Mutating an antibody Fv against a PRC-barrel protein

The target was a PRC-barrel domain-containing protein from the Terrabacteria group. The site was a hydrophobic loop with its neighbouring strands and a stretch of helix. All structures and outcomes here were computed, and none was measured.

Target sequence: MAEVTVRDIMDATAYDRSEVEIGPVREVFLDDASGQPTFALIGRGLFNLRSALVPLRGSRLVEGKLILSVSAEAVASAPAWSVEDGLTEDQQQRIYEHFALTDIADGKEHATNA

Starting Fv: VH: EVQLQESGPSLVKPSQTLSLTCSVTGDSITSNHWSWIRKFPGNKLEYMGYILDDGSTNYHPSLKSRISITRDTSKNQYYLQLNSVTTEDTATYYCASTDDGVWGAGTTVTVSS VL: DIVLTQSPATLSVTPGDSVSLSCRASQSIRGFLHWYQQKSHESPRLLIKYASTLASGIPSRFSGSGSGTDFTLSINSVETEDFGMYFCQQALTPPITFGGGTKLEIK

Here is the predicted structure of the unmutated complex.
Amino acid sequence: MAEVTVRDIMDATAYDRSEVEIGPVREVFLDDASGQPTFALIGRGLFNLRSALVPLRGSRLVEGKLILSVSAEAVASAPAWSVEDGLTEDQQQRIYEHFALTDIADGKEHATNA
Amino acid sequence: EVQLQESGPSLVKPSQTLSLTCSVTGDSITSNHWSWIRKFPGNKLEYMGYILDDGSTNYHPSLKSRISITRDTSKNQYYLQLNSVTTEDTATYYCASTDDGVWGAGTTVTVSS
Amino acid sequence: DIVLTQSPATLSVTPGDSVSLSCRASQSIRGFLHWYQQKSHESPRLLIKYASTLASGIPSRFSGSGSGTDFTLSINSVETEDFGMYFCQQALTPPITFGGGTKLEIK
Repeated sequence: MAEVTVRDIMDATAYDRSEVEIGPVREVFLDDASGQPTFALIGRGLFNLRSALVPLRGSRLVEGKLILSVSAEAVASAPAWSVEDGLTEDQQQRIYEHFALTDIADGKEHATNA
Repeated sequence: EVQLQESGPSLVKPSQTLSLTCSVTGDSITSNHWSWIRKFPGNKLEYMGYILDDGSTNYHPSLKSRISITRDTSKNQYYLQLNSVTTEDTATYYCASTDDGVWGAGTTVTVSS
Repeated sequence: DIVLTQSPATLSVTPGDSVSLSCRASQSIRGFLHWYQQKSHESPRLLIKYASTLASGIPSRFSGSGSGTDFTLSINSVETEDFGMYFCQQALTPPITFGGGTKLEIK
């Protein structure tokens, strides 16, 4: 069993739940209480000049591909958040609401289907 | 599907302002980031700067004092202005989409008296 | 600024040969390396994105590898339309920079 590290996520390219390419991981945010990676800043576009903040809940890492539980459309429409000072719990909740916690049936995370 | 075409003068005199237009088709200018890149004689490429989908700009530090990138969303065009040109600004100028890596065909500008 | 050093500067080959082009970064750019082809009087064409992902519409004879500082573009069985200039580009650390290019020419 290989444990997923922050470096493994940092070296990955993100894809949406249908494996549509989004972009490279620029930064990983850890939950203060658990120390687990919970959000990532994904570079968008070839020149890596825009970014989107996405939840890692339900994601899986396969051979350098970070497959997210969210759609590319949701990523493209995500609000721009300032992450210079980190993420507040209110911002984290708004991100979860935007992306798919409301879209994930019955509290089941996409990556837990195996 | 996104296509870019540069237009503007092929000859500019030293100390004048170089002004180029990039016409974009197949995508809205507000749904992408757009760049200007130039290639000098000898094939050296220089990234000049970009304009984001919200209209904000970022410029290469060596050009910051004399470059301006602007857009007109109603015409689906964006522009390069480079002030106080010298013969060292002779290059082929390209516009490019930064999200897709699609470049225009380029326009050659010679700076000569 | 991150310097990208491409080698060789010129590579002379016969159609059908297989070749490798090198791009070396002055500091780690992880996987944020793209490869372009540019033929005379044409716009640059994206070949490989993020070191190893083949761009849409690019023939499978092109491939890319590497991470960190050392990157390779490979062309398996060069065809006559492949002759031209090849550039690498990094997109991790501003400002965006390009390599000096490798000219692929017919022997």

Numbering is sequential along each chain. At the start, target Leu46 lay against the light chain, target Phe47 sat between the two chains, and target Leu49 and Arg50 mainly faced the heavy chain.

Round 1 introduced heavy-chain Asn32Asp, Asn58Asp and Thr98Ser. Asn32 in CDR-H1 had grazed target Arg50, and Asn58 in CDR-H2 had no lasting contact. Thr98 in CDR-H3 had rested against target Phe47 and Leu49, with a backbone hydrogen bond to Phe47. The variant was predicted to perform better than the starting design and became the running best. Ser98 added a backbone bond to target Leu46, and heavy-chain Ser35 and Ala96 met target Phe47. The smaller serine may have let the loop settle closer, though the aspartates could have contributed without contact.

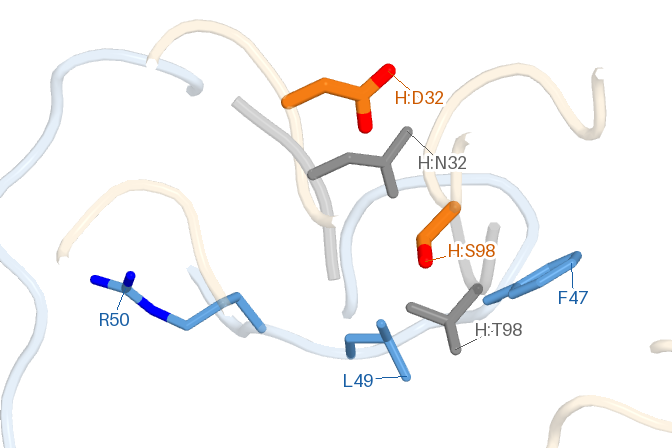
Heavy-chain Thr98Ser and Asn32Asp, old side chains gray and new ones orange, with target Phe47, Leu49 and Arg50 in blue. These views use one predicted model apiece and draw its polar contacts as dashes; only those that persist from model to model count as bonds in the text.

Round 2 tried light-chain Gly31Lys in CDR-L1 and Ile96Met in CDR-L3. Gly31 had made no stable contact, while Ile96 had touched target Phe47. Predicted binding improved, and both mutations were kept. Lys31 hydrogen-bonded to the backbone of target Asp11, Met96 stayed on Phe47, and light-chain Arg30 and Phe32 reached target Arg26. A broader CDR-L1 contact was one plausible reason.

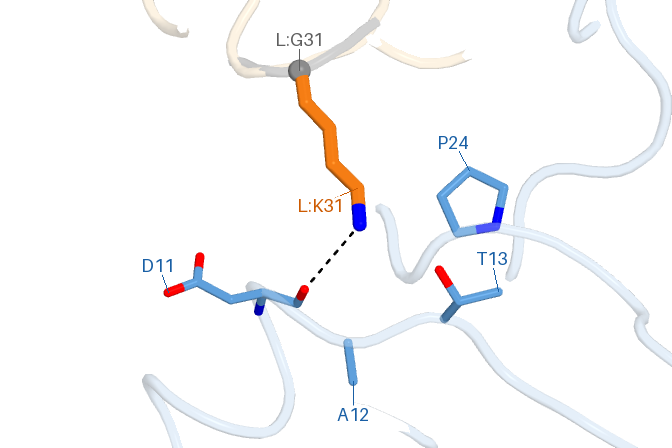
Light-chain Gly31Lys near target Asp11, Ala12 and Thr13, with the old binder laid onto the new pose.

Round 3 paired heavy-chain Asp99Glu with light-chain Arg30Tyr. Asp99 had touched target Gly45 and bonded to the Leu46 backbone, while Arg30 had hydrogen-bonded to the backbone of target Met10, Val25 and Arg26. The modelled complex was far weaker, and the pair was dropped. Glu99 preserved the aspartate's contacts, but Tyr30 held nothing. The likelier cause was losing arginine, whose long side chain can donate hydrogen bonds to several backbone carbonyls.

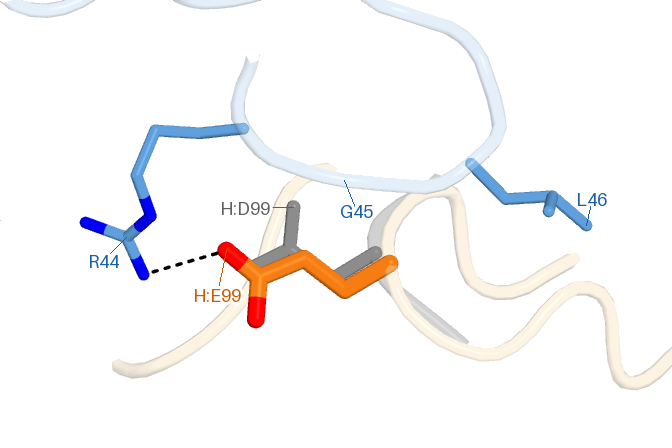
Heavy-chain Asp99Glu with target Arg44, Gly45 and Leu46.

Round 4 combined heavy-chain Ser98Ala and light-chain Phe32Val. Ser98 had contacted target Leu46, Phe47 and Leu49, and Phe32 had lain against target Pro24 and Arg26. The variant was predicted to engage the target about as strongly as the running best, which stayed unchanged. Ala98 kept the serine's contacts, suggesting that the hydroxyl was dispensable where the bonds came from the backbone. Val32 retained only Pro24.

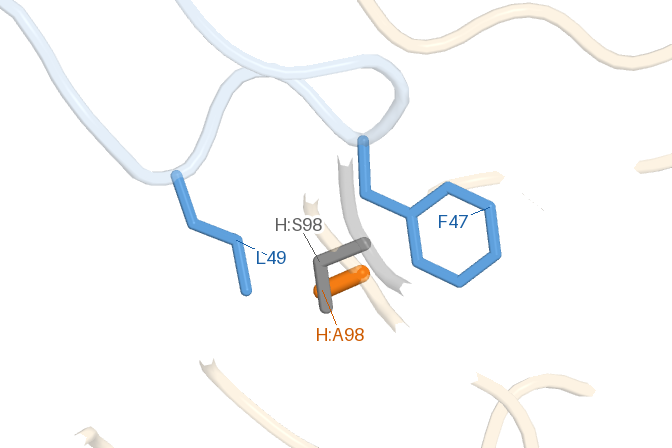
Heavy-chain Ser98Ala with target Phe47 and Leu49.

Round 5 brought heavy-chain Tyr50Leu and Ser98Phe with light-chain Arg30Trp. Tyr50 in CDR-H2 had leaned on target Leu49, while Ser98 and Arg30 had both bonded to target backbone. The variant performed far worse than the running best in the prediction and was discarded. No reliable pose emerged, so its contacts could not be read. Crowding at heavy-chain position 98 and loss of the arginine were possible causes.

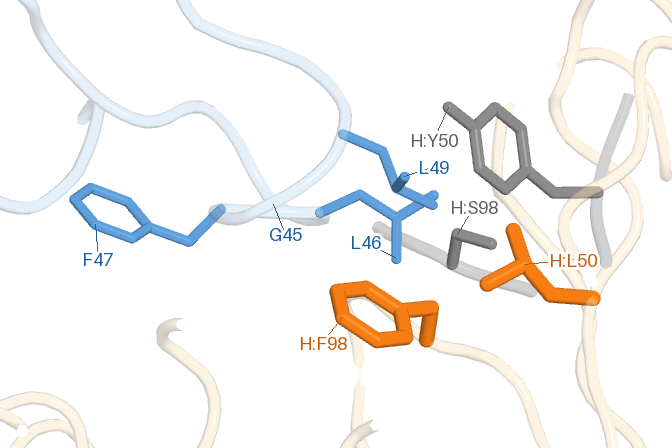
Heavy-chain Ser98Phe and Tyr50Leu with target Leu46, Phe47 and Leu49.

Round 6 tested heavy-chain Gly101Asp in CDR-H3 and light-chain Met96Trp. Gly101 had brushed target Leu46 and Phe47, and Met96 had rested on Phe47. Computed binding held about level, and neither mutation was adopted. Trp96 reached target Leu49 as well, while Asp101 only skimmed Leu46. Heavy-chain Ser35 and Ala96 left target Phe47 and Ser98 lost its bond to it, so gains and losses may have cancelled.

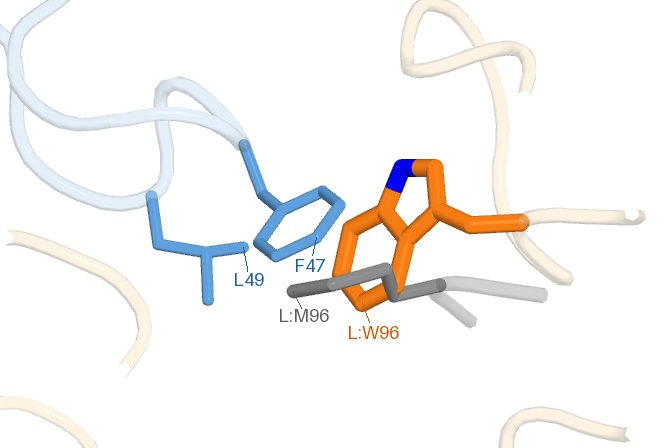
Light-chain Met96Trp with target Phe47 and Leu49.

Round 7 made heavy-chain Ala96Trp with light-chain Arg30Leu and His34Ile. Ala96 had touched target Phe47, Arg30 had bonded to target backbone, and His34 had both packed against target Leu46 and bonded to its backbone. The predicted complex was weaker, and the set was dropped. Trp96 and Ile34 each touched Leu46 and Phe47, but the arginine and histidine hydrogen bonds vanished. Added hydrophobic contact apparently did not repay those losses.

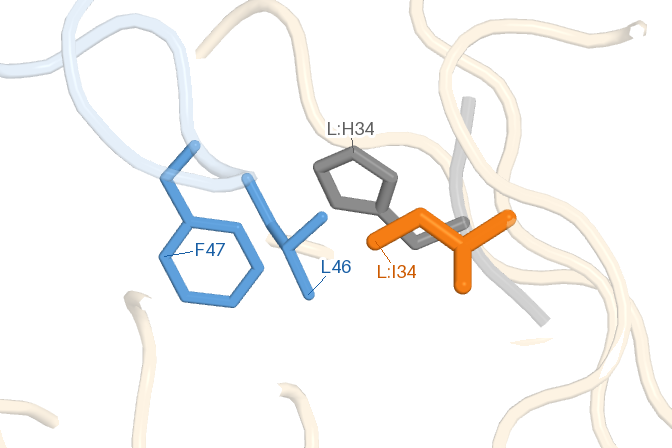
Light-chain His34Ile with target Leu46 and Phe47.

Round 8 joined heavy-chain Tyr50Leu and Gly101Phe. Tyr50 had contacted target Leu49, and Gly101 had lain at the edge of Leu46 and Phe47. The variant was computed to engage the target far less strongly than the running best and was set aside. Leu50 still met Leu49, and Phe101 pressed on target Gly45 and Leu46, but heavy-chain Ala96 and Ser98 lost contacts with the loop. The new ring may have pushed it away from them.

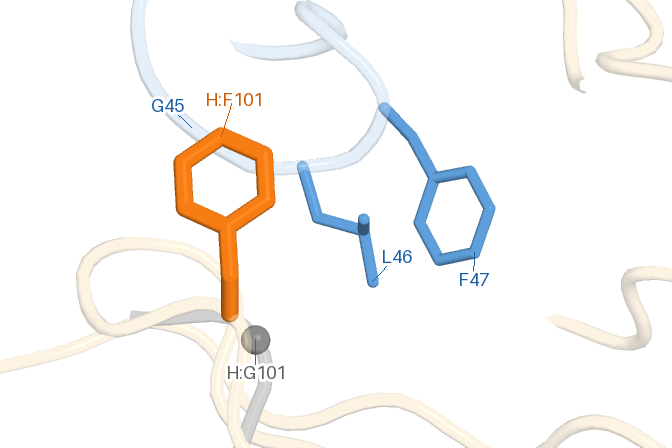
Heavy-chain Gly101Phe with target Gly45, Leu46 and Phe47.

Round 9 introduced light-chain Lys31Thr, Tyr50Pro and Ala91Leu. Lys31 had bonded to target Asp11, and Tyr50 in CDR-L2 had touched target Pro24 and bonded to the Gly45 backbone. Ala91 in CDR-L3 had contacted target Phe47 and Asn48. The variant was predicted to perform far worse than the running best and was not kept. Leu91 retained its partners, but the Asp11 and Gly45 bonds disappeared, and heavy-chain Ser98 lost target Phe47 and Leu49. Both missing bonds and crowding by leucine could have contributed.

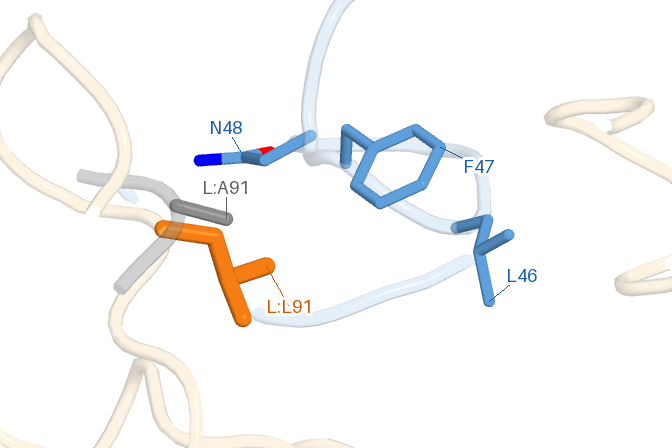
Light-chain Ala91Leu with target Leu46, Phe47 and Asn48.

Round 10 tried light-chain Phe32Tyr and Ala91Trp. Phe32 had touched target Pro24 and Arg26, while Ala91 had touched target Phe47 and bonded through its backbone to Asn48. Predicted binding worsened sharply, and the running best stood. Trp91 spread over Pro24, Phe47 and Asn48, Tyr32 kept only Pro24, and light-chain Gln89 lost Phe47. Together with round 9, this suggested little room at light-chain position 91.

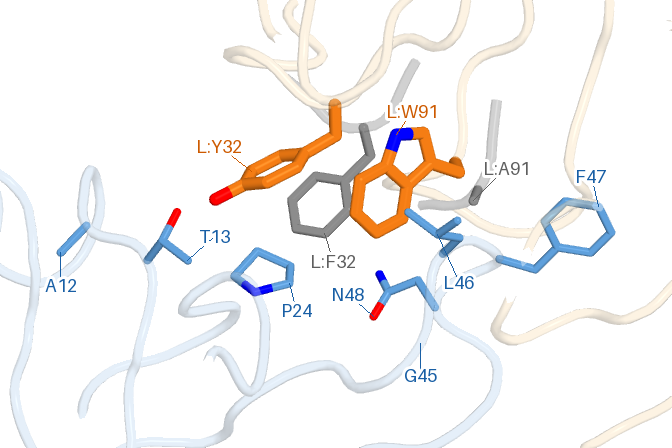
Light-chain Phe32Tyr and Ala91Trp with target Pro24, Phe47 and Asn48.

Round 11 paired light-chain Phe32Val and Gln89Ser. Phe32 had rested on target Pro24 and Arg26, and Gln89 in CDR-L3 on target Phe47. The modelled complex was tighter, and this became the running best. Val32 kept Pro24, Ser89 made no lasting contact, and light-chain Lys31 lost its bond to target Asp11. Heavy-chain Ser31 and Asp99 gained contacts with target Arg50, so the smaller residues may have let the Fv reseat. Phe32Val had brought no gain in round 4, which hinted at a role for Ser89 without isolating it.

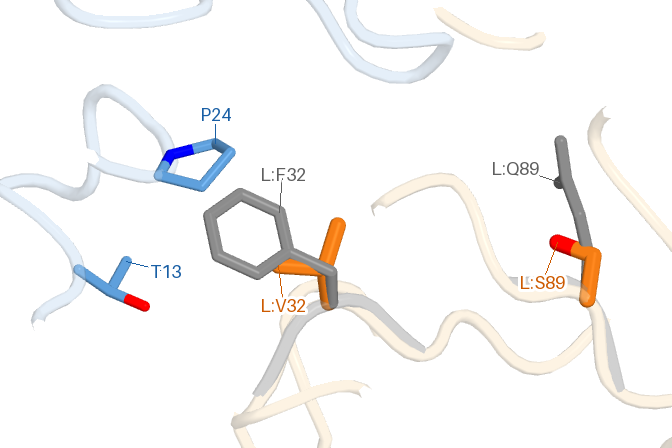
Light-chain Phe32Val and Gln89Ser with target Thr13 and Pro24, the old binder laid onto the new pose.

Round 12 combined heavy-chain Leu52Asp in CDR-H2 with light-chain Lys31Asn. Leu52 had no stable contact, and Lys31 by then only grazed target Thr13 and Tyr15. The variant was predicted to engage the target more strongly than the running best and replaced it. Asn31 hydrogen-bonded to both residues, light-chain Tyr50 reached Thr13, and light-chain Leu92 bonded to target Asn48. The short amide probably suited this polar strand, although Asp52, still without contact, could have helped indirectly.

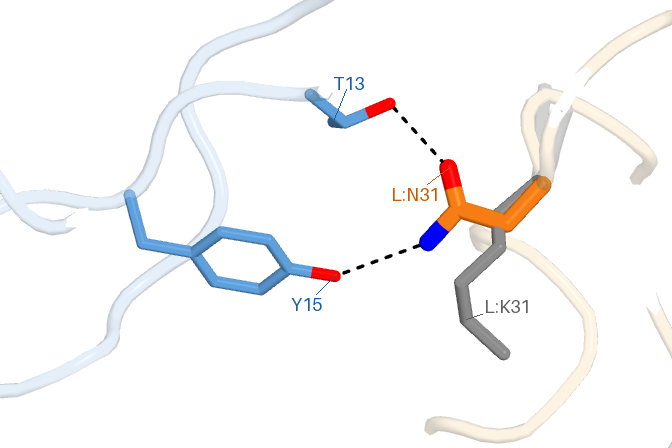
Light-chain Lys31Asn with target Thr13 and Tyr15.

Round 13 tested heavy-chain Gly101Leu and light-chain Thr53Ala. Gly101 had skimmed target Leu46 and Phe47, and Thr53 in CDR-L2 had touched and hydrogen-bonded to target Glu21. The variant was computed to perform worse than the running best and was dropped. Leu101 pressed on both loop residues, but heavy-chain Ala96 lost target Phe47 and light-chain Leu46 lost target Leu46. Ala53 had no hydroxyl to offer Glu21, so either mutation could have been responsible.

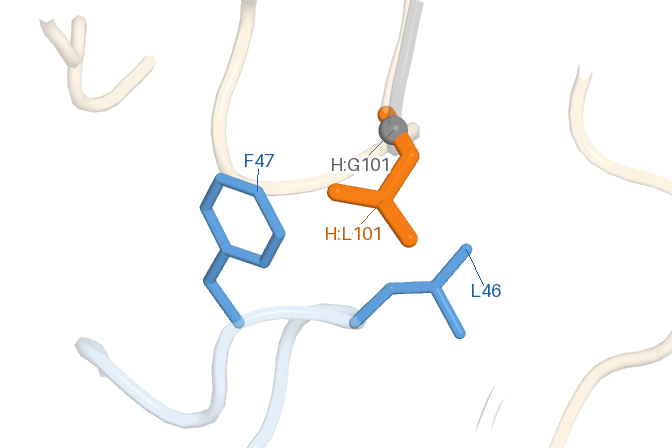
Heavy-chain Gly101Leu with target Leu46 and Phe47.

Round 14 made heavy-chain Ser97Tyr and Ser98Tyr. Ser97 had brushed target Phe47, while Ser98 had bonded to the backbone of target Leu46 and Phe47. Predicted binding worsened, and neither was retained. Tyr97 found no partner, Tyr98 scarcely reached Leu46, and heavy-chain Asp99 also lost its backbone bond there. The rings probably prevented the two backbones from coming close.

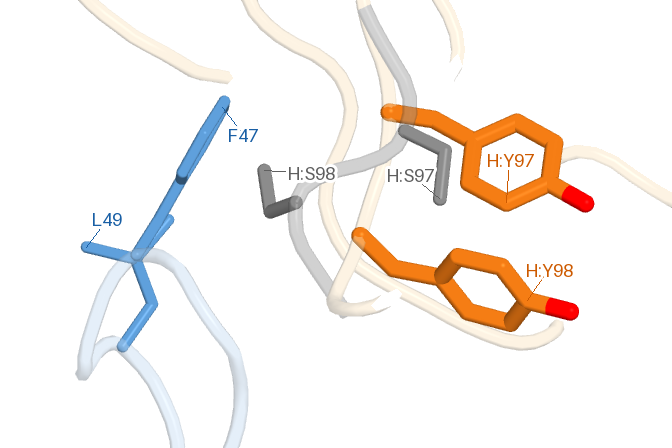
Heavy-chain Ser98Tyr and Ser97Tyr with target Phe47 and Leu49.

Round 15 introduced heavy-chain Asp53Asn and Ser97Gly. Asp53 in CDR-H2 had formed a salt bridge with target Arg50, and Ser97 had lightly touched target Phe47. The modelled complex was essentially no different in strength, so the running best remained. Asn53 and Gly97 only grazed those respective partners. The lost salt bridge seemed to matter little, perhaps because heavy-chain Asp99 also met Arg50.

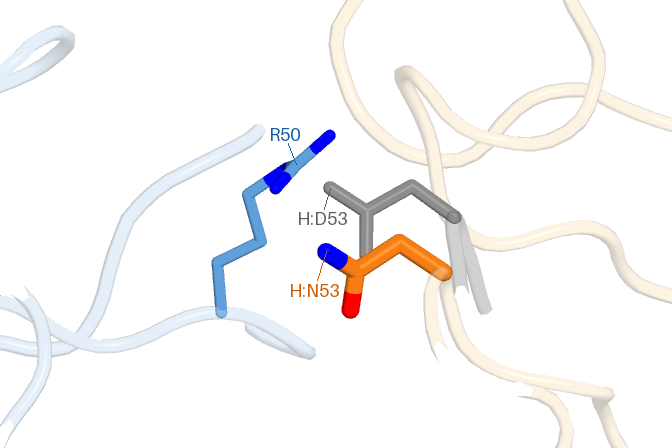
Heavy-chain Asp53Asn with target Arg50.

Round 16 brought heavy-chain Tyr50Phe and Asp53Glu with light-chain Tyr50His. The heavy-chain residues had contacted target Leu49 and Arg50 respectively, and the light-chain tyrosine had covered target Thr13 and Glu21. The variant was predicted to engage the target far less strongly than the running best and was discarded. Phe50 and Glu53 preserved their contacts, but His50 lost Thr13, and light-chain Asn31 lost its bond to target Tyr15. That pointed tentatively to the smaller histidine ring loosening the light-chain patch.

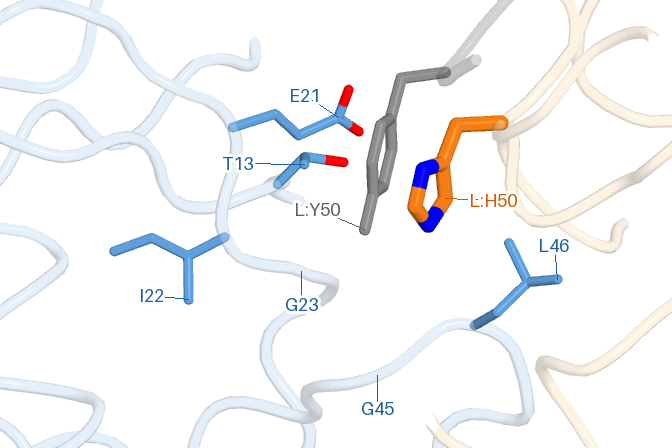
Light-chain Tyr50His with target Thr13, Glu21 and Gly45.

Round 17 paired heavy-chain Asp100Glu with light-chain His34Gln. Asp100 had grazed target Leu46, while His34 had lain against it and bonded to its backbone. Computed binding roughly held, and the pair was not adopted. Glu100 remained peripheral, and Gln34 reproduced the histidine's contacts, presumably because its amide could donate a similar hydrogen bond.

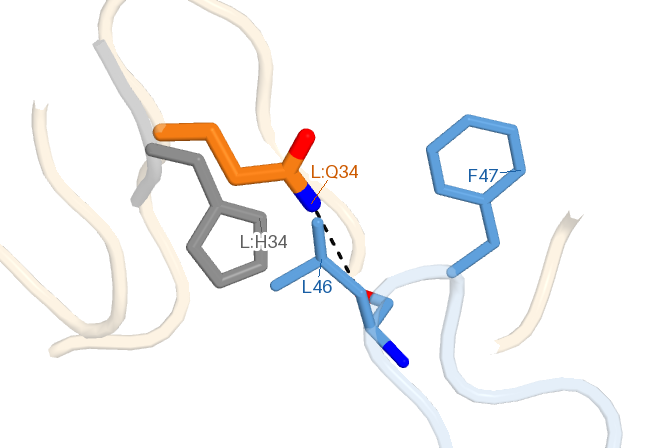
Light-chain His34Gln with target Leu46 and Phe47.

The best design overall came from round 12. It carried heavy-chain Asn32Asp, Leu52Asp, Asn58Asp and Thr98Ser, with light-chain Gly31Asn, Phe32Val, Gln89Ser and Ile96Met. Its predicted binding was far better than that of the start, and its interface was modelled with confidence.

Final Fv: VH: EVQLQESGPSLVKPSQTLSLTCSVTGDSITSDHWSWIRKFPGNKLEYMGYIDDDGSTDYHPSLKSRISITRDTSKNQYYLQLNSVTTEDTATYYCASSDDGVWGAGTTVTVSS VL: DIVLTQSPATLSVTPGDSVSLSCRASQSIRNVLHWYQQKSHESPRLLIKYASTLASGIPSRFSGSGSGTDFTLSINSVETEDFGMYFCSQALTPPMTFGGGTKLEIK

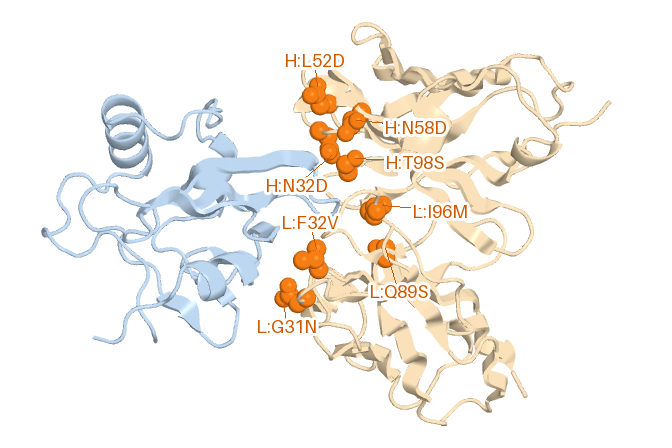
The whole final complex, with the target pale blue, the binder pale orange and side chains that differ from the start as orange spheres.

Because mutations came in groups, the preferences at single positions remained inferences. The predictions favored a snug pocket for target Phe47, lined by heavy-chain Ser35, Ile37, Tyr47 and Ala96 and light-chain Ala91 and Met96. Beside it, heavy-chain His33 and Tyr50 covered target Leu49. Serine or alanine at heavy-chain position 98 allowed backbone pairing with the loop, and histidine or glutamine at light-chain position 34 supplied a donor to target Leu46. Heavy-chain aspartates met target Arg50, though the charge at position 53 appeared dispensable.

Along the target's helix and strands, the predictions favored light-chain Arg30 for backbone hydrogen bonds, Asn31 for target Thr13 and Tyr15, and Tyr50 and Thr53 around target Glu21. They also favored the smaller pair of light-chain Val32 and Ser89. They disfavored variants that replaced light-chain Arg30 or Tyr50, or that put large hydrophobic or aromatic side chains at heavy-chain positions 98 and 101 or light-chain position 91, even when those side chains made new contacts.